# Fitting a nanobody to the strands of an NTF2 family protein

Exposed β-strands pose a mixed chemical problem: backbone groups need precisely placed hydrogen-bond partners, while small nonpolar patches lie among charges that are costly to bury. The target here, a bacterial nuclear transport factor 2 (NTF2) family protein, presents such a surface.

Target sequence: MDLRELEAIKRLKYQYLRCLDQKRWEEIATCFTEDATCSYSGGRYAFSGRAAIVDFLRKAMGAPSFHSSHRVHHPEIDFTSPTSAVGVWALEDVVIETRAQITIRGAAWYRDEYVKQDGVWRIRSTGYERTYEEHESRKDRPGLRLTASAWEKVD

Starting nanobody: QVQLVESGGGLVQAGDSLRLSCAASGRTSSIYVVAWFRQAPGKEREFVAAILWRTELPYYADSVRGRFTISKDNAKNTVNLRMNSLKSEDTAIYYCAASTNRNIKYLAAPEEYNYWGQGTQVTVSS

Predicted structure:
Amino acid sequence: MDLRELEAIKRLKYQYLRCLDQKRWEEIATCFTEDATCSYSGGRYAFSGRAAIVDFLRKAMGAPSFHSSHRVHHPEIDFTSPTSAVGVWALEDVVIETRAQITIRGAAWYRDEYVKQDGVWRIRSTGYERTYEEHESRKDRPGLRLTASAWEKVD
Amino acid sequence: QVQLVESGGGLVQAGDSLRLSCAASGRTSSIYVVAWFRQAPGKEREFVAAILWRTELPYYADSVRGRFTISKDNAKNTVNLRMNSLKSEDTAIYYCAASTNRNIKYLAAPEEYNYWGQGTQVTVSS
């Protein structure tokens, strides 16, 4: 196994998730092949083409009221060829949506396909299925306050 | 020692579906991965699909991605290859192969596999 290629794929996945949480829609596009596909929430949200995927992500997660933290762990990555690989990742995430006053927590498994194009690894296919997902109303916890946000004023 | 027996080959028309099976016996607990390879006349043996024995994670060659599905039947120690939307280019002898080596560099490399079946012919007429 080429550890440099393995680390490059890991960095690609980390970049993708950082861009999600930091709302970096132009940068996240560079993580995908032009013909990439996605299948989020077990296929509930599925798109073909980099532009369609990025447009969906921006609309779904771009509002200043939307706060997310995506953390992935213990990947199992196997190379099919020198320029192709598959990765399975555990996901744990938290979303705080202040307009709707909810906190969403869950766990999922990503299954990603990667290809190396002109020396650069990119996501050809990504998607996840939830193990569980919980929604909690923030309205039922009057002492719970969001005291810092990168996207909106908190008081 | 691991033995592999393929079945399910035959003659079909373009656009049809076909299901191949690979029955594994012997020391099946030592298997790390099972793969299908194919060889058309005058061509080199080509990777088709692989499945990790324990986790059942699938891998596909670009030429069959989206059309073929590899799966494992744990009760029968059998790996199946469902081939949809068959094309004349899919005509080949299909071989089932297994590796007991957990240190595989590339799943698509035939030299990584130390057990091979006898092969089953698939012919797709136009």

All structures and binding effects described here come from computation rather than experiment. Numbering runs sequentially along each chain, without an antibody scheme.

Initially, the binder's CDR3 lies along target residues F79 to P82, CDR1 reaches target D78, and CDR2 covers target V86, V88 and R111. Each variant is built from, and compared with, the working design, meaning the best one so far.

## T55N/Y106N

T55N/Y106N is predicted to impair binding severely. In the starting design, T55 in CDR2 only grazes target E76, whereas Y106 in CDR3 rests against target F79, T80, S81 and P82. The variant cannot be placed reliably, so the loss of that broad ring contact is only a possible cause.

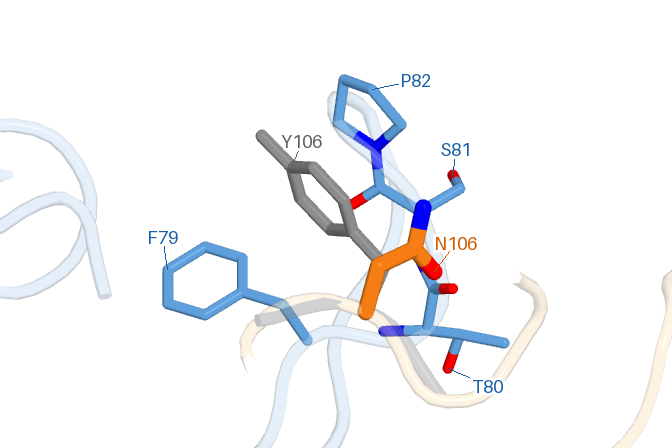
Y106N laid onto the earlier pose beside target F79 to P82, with the old side chain gray, the new one orange and target residues blue. Each close-up shows one of several predicted models, with close polar atoms joined by dashes; the text follows the consensus of the predictions, so the two can differ.

## Y106D/L107F

With Y106D/L107F, predicted affinity is much higher, and this becomes the working design. D106 merely brushes target T80 and S81. The backbone of L107 bonded to target F79; F107 instead bonds to the backbone of target T80 and leans on that residue.

The pose also shifts. Binder L52 meets target D78, and binder T55 reaches target V88 and R111, while binder F47 and P58 lose contacts. The gain may come from this resettling, and neither replacement can be credited alone.

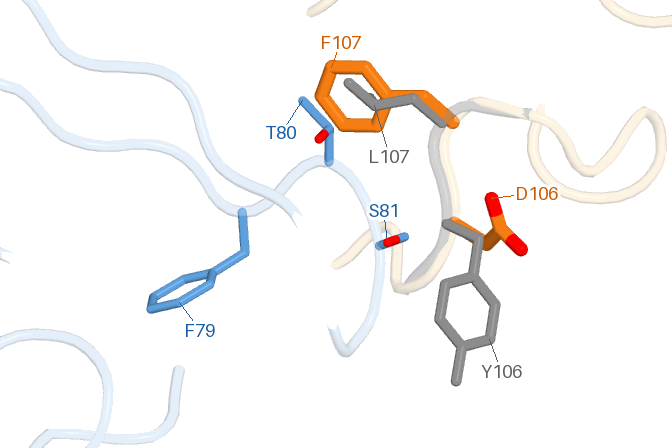
Y106D/L107F beside target F79, T80 and S81, with the old binder laid onto the new pose.

## D106G/F107Y

D106G/F107Y is expected to hurt badly. No dependable pose shows what becomes of the light contacts of D106 or the hold of F107 on target T80. Glycine may loosen CDR3, and the added hydroxyl may be hard to accommodate.

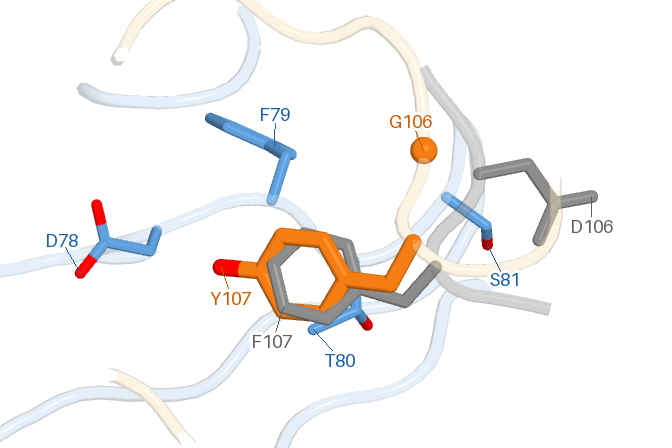
D106G/F107Y beside target D78 to S81.

## I104V/D106Y

Predicted affinity is much lower for I104V/D106Y. Shortening I104 in CDR3 removes its faint contact with target F79, while Y106 again spans target F79 to P82. Binder Y59, F107 and A108 gain contacts, but L52 leaves target D78 and binder E56 loses a backbone hydrogen bond to target R111. These mixed changes do not readily explain so large a drop.

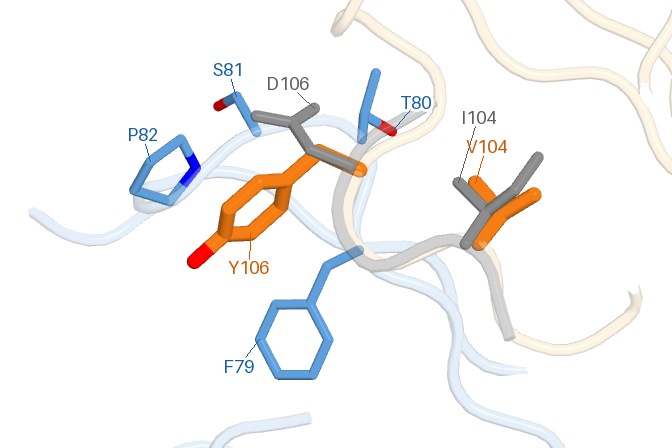
I104V/D106Y beside target F79 to P82, with the old binder laid onto the new pose.

## Y32H/Y59L

Y32H/Y59L is predicted to be harmful. Y32 in CDR1 lies against target D78 and hydrogen-bonds to it, but the shorter histidine hardly reaches it. In CDR2, L59 keeps the tyrosine's contact with target T80 but cannot bond to target S84. Either lost hydrogen bond could contribute.

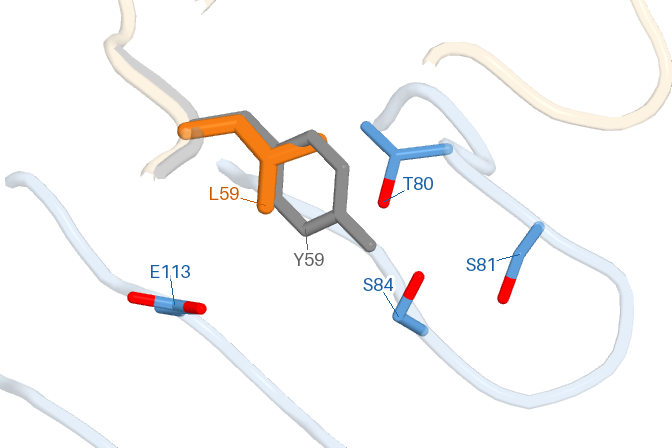
Y59L beside target T80, S81, S84 and E113.

## L57I/Y59H

The pair L57I/Y59H is expected to reduce affinity. In CDR2, I57 touches the same target residues as leucine: V86, G87, V88 and R111. H59 stays against target T80 but loses the bond to target S84. That loss may matter, or isoleucine, which branches closer to the backbone, may fit the patch less well.

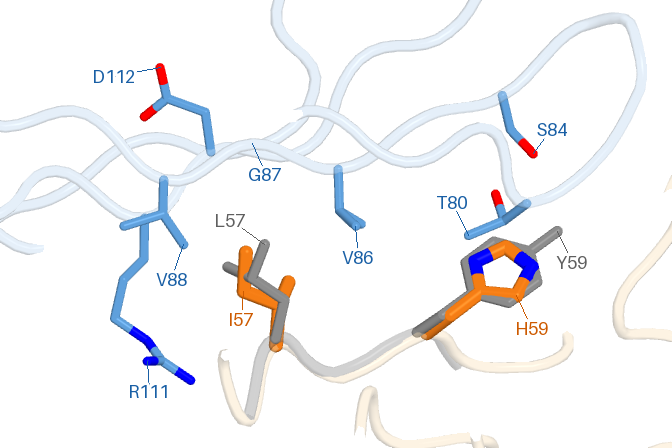
L57I/Y59H beside target T80, S84, V86 to V88 and R111.

## L57I/D106E

A large loss of affinity is predicted for L57I/D106E. I57 again keeps its neighbors, and the longer E106 makes firmer contact with target S81 than aspartate does. The contacts leave the penalty unexplained. Both variants carrying I57 fare poorly, which casts suspicion on it without isolating it.

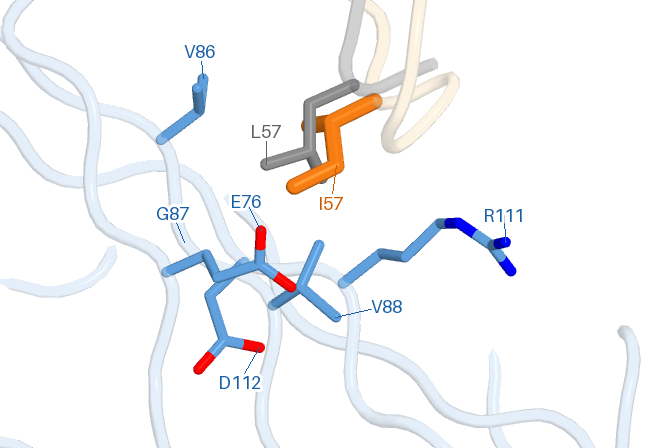
L57I beside target E76, V86 to V88, R111 and D112.

## Y59S/D106Y

Y59S/D106Y is predicted to improve binding, and both replacements enter the working design. The small S59 still touches target T80, though the bond to target S84 goes, and Y106 regains the surface from target F79 to P82. Binder F47, R65 and F107 gain contact with target T80, E113 and D78, respectively, while binder T55 leaves target V88.

D106Y has now appeared in both a loss and a gain, so its companion replacement matters. Serine may leave room for neighboring residues to settle, and the bond to target S84 appears dispensable.

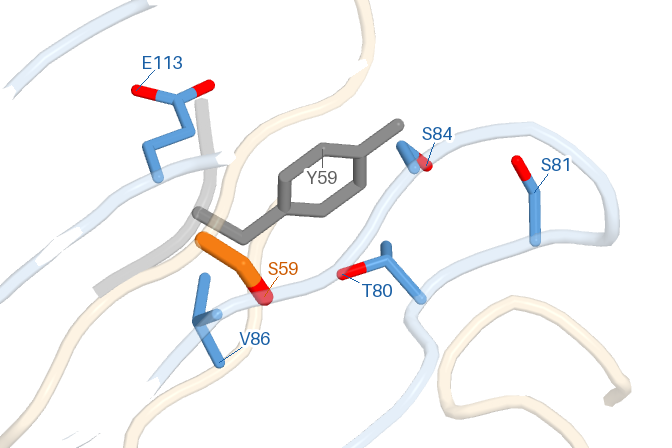
Y59S beside target T80, S81, S84, V86 and E113.

## Y106E/A108W

Y106E/A108W is expected to hurt. Glutamate only skims the stretch that the tyrosine covered. In CDR3, W108 reaches target S81 but lacks the backbone bond of A108 to target T80, and binder F47 and S59 also leave that threonine. Binder T55 gains contact with target E76 and V88, apparently too little to compensate.

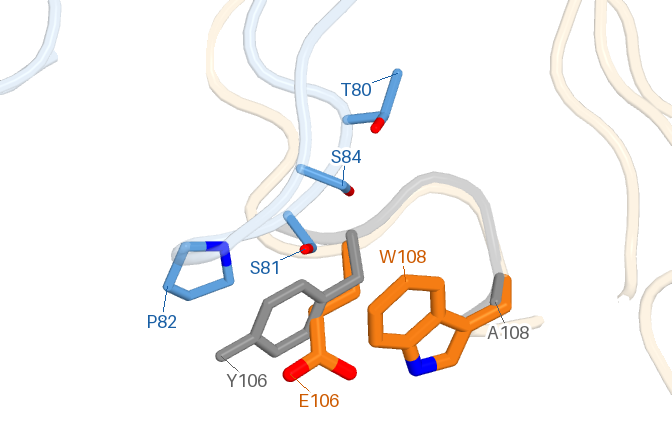
Y106E/A108W beside target T80, S81, P82 and S84, with the old binder laid onto the new pose.

## L52D/F107Y

For L52D/F107Y, predicted affinity is far lower. Y107 preserves the backbone bonds to target F79 and T80 and adds a hydrogen bond to target D78. In CDR2, however, D52 puts a negative charge beside that same aspartate, where leucine offered a neutral surface. Binder Y32 loses its hold on target D78, and binder L57 leaves target V88. Charge repulsion is a plausible cause, although Y107 may share the blame.

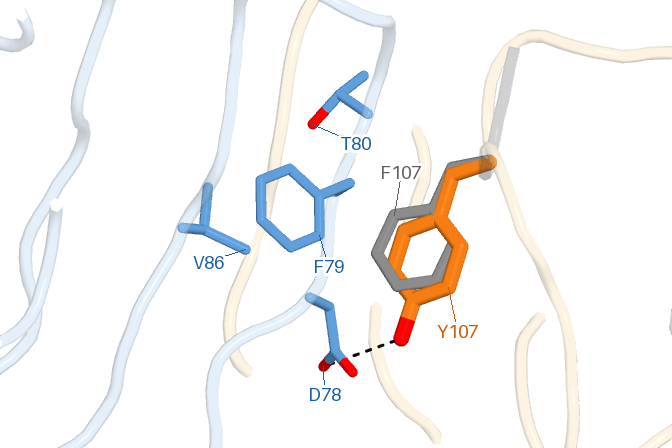
F107Y beside target D78, F79, T80 and V86.

## E56I/Y106P

E56I/Y106P is predicted to be very harmful. In the working design, E56 in CDR2 bonds through its backbone to target R111, and Y106 covers target F79 to P82. Proline removes the aromatic ring and constrains the backbone, which could distort CDR3, but the variant yields no trustworthy pose to check this against.

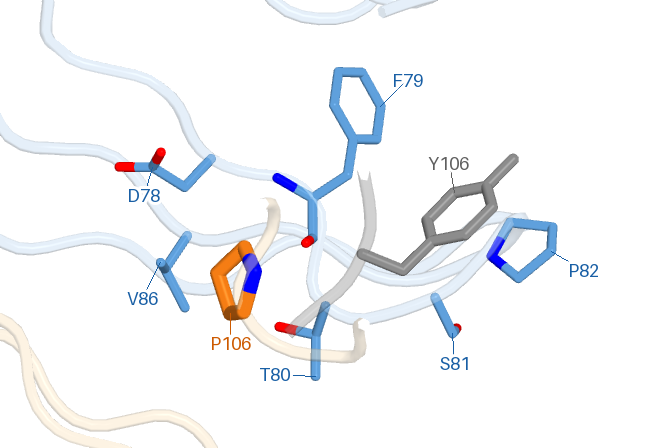
Y106P laid onto the earlier pose beside target D78 to P82 and V86.

## E56R/F107W

E56R/F107W is expected to reduce affinity sharply. R56 retains the backbone bond to target R111. W107 keeps the phenylalanine's contacts, reaches target V86 and hydrogen-bonds to target D78. Yet binder Y32, F47 and R65 lose close contact with target D78, T80 and E113, respectively. The larger ring may gain its contacts at their expense, though the charge reversal at binder position 56 could also matter.

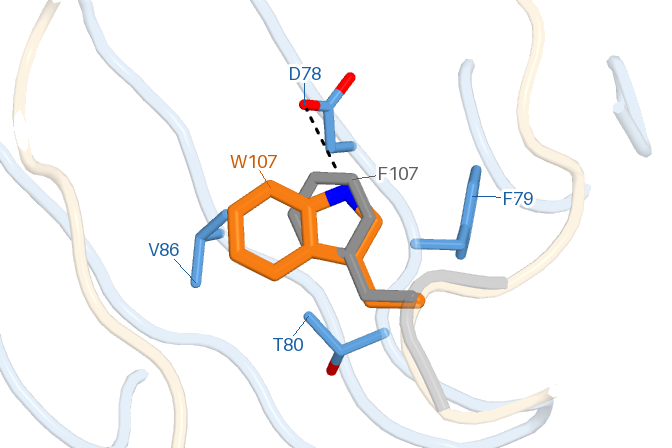
F107W beside target D78, F79, T80 and V86.

## L57M/F107L

L57M/F107L is expected to enhance affinity and becomes the working design. M57 keeps target V86, V88 and R111, exchanging target G87 for D112; its flexible, unbranched chain may follow the surface more closely. L107 preserves the contacts with target D78 and T80 and the backbone pairing, so these need no aromatic ring. Binder A108 settles against target T80, while binder S59 and R65 lose some packing.

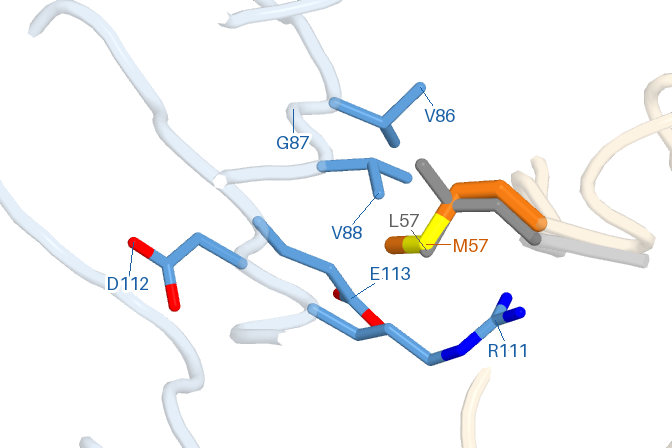
L57M beside target V86 to V88 and R111 to E113.

## Y106I/L107G

Y106I/L107G is predicted to impair binding greatly. It replaces the side chains that together cover target D78 to P82, and the resulting pose is too uncertain to interpret. Glycine can still form backbone bonds, but it offers no side chain and may leave the loop less ordered.

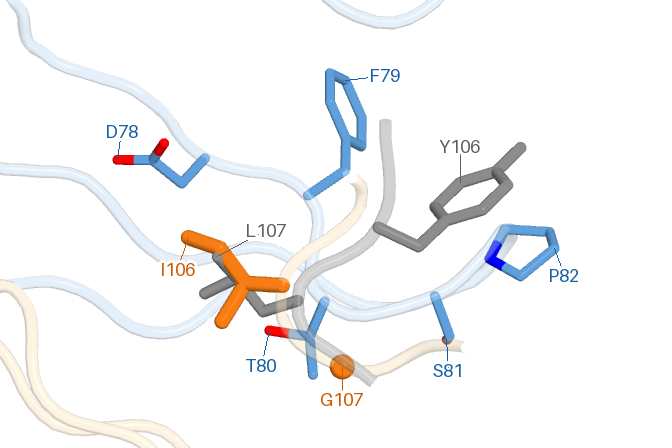
Y106I/L107G laid onto the earlier pose beside target D78 to P82.

## T55S/M57S

Predicted affinity is lower with T55S/M57S. S55 maintains the threonine's backbone bond to target R111. S57, however, loses target V86 and D112 and scarcely reaches target V88 and R111, suggesting that serine is too short for this patch.

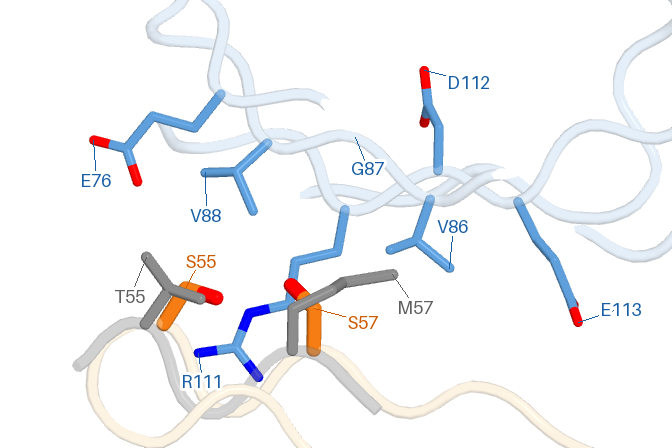
T55S/M57S beside target E76, V86 to V88 and R111 to E113.

## What this target asks of a binder

The best design overall is the working design reached with L57M/F107L: QVQLVESGGGLVQAGDSLRLSCAASGRTSSIYVVAWFRQAPGKEREFVAAILWRTEMPSYADSVRGRFTISKDNAKNTVNLRMNSLKSEDTAIYYCAASTNRNIKYLAAPEEYNYWGQGTQVTVSS

Its predicted affinity is much higher than that of the start, and its interface is modelled with confidence. Because binder positions 106 and 107 return to their original residues, the net change is just L57M/Y59S.

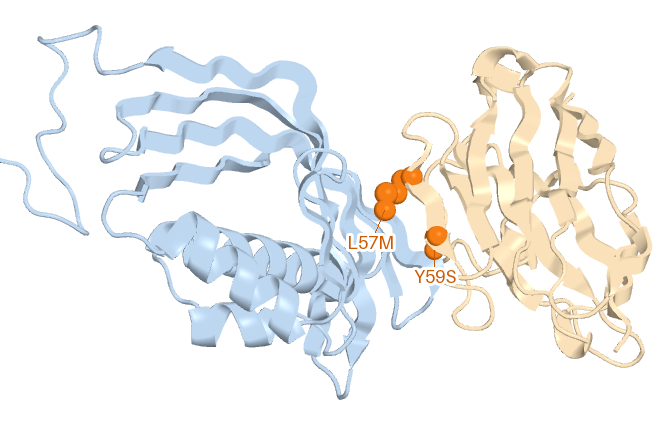
The whole final complex, with the target pale blue, the binder pale orange and the side chains of L57M/Y59S as orange spheres.

The predictions favor a CDR3 whose backbone pairs with target F79 and T80 through L107 and a small A108, with Y106 lying across target F79 to P82. Phenylalanine also serves at binder position 107, and aspartate at 106 is tolerated alongside it in a shifted pose.

In CDR2, they favor a long nonpolar side chain at 57 over target V86, V88 and R111, and a small serine at 59 that hydrogen-bonds to target T80. Target D78 is met by a hydrogen-bond donor, binder Y32, and a neutral neighbor, binder L52. Framework D62 and R65 form salt bridges with target R124 and E113, though no variant tests them.

The predictions disfavor variants that put an acid beside target D78, shorten binder residue 32 or 57, place glycine or proline in the pairing stretch of CDR3, or introduce tyrosine at 107 or tryptophan at 107 or 108. Since the replacements come in pairs, each of these preferences remains an inference.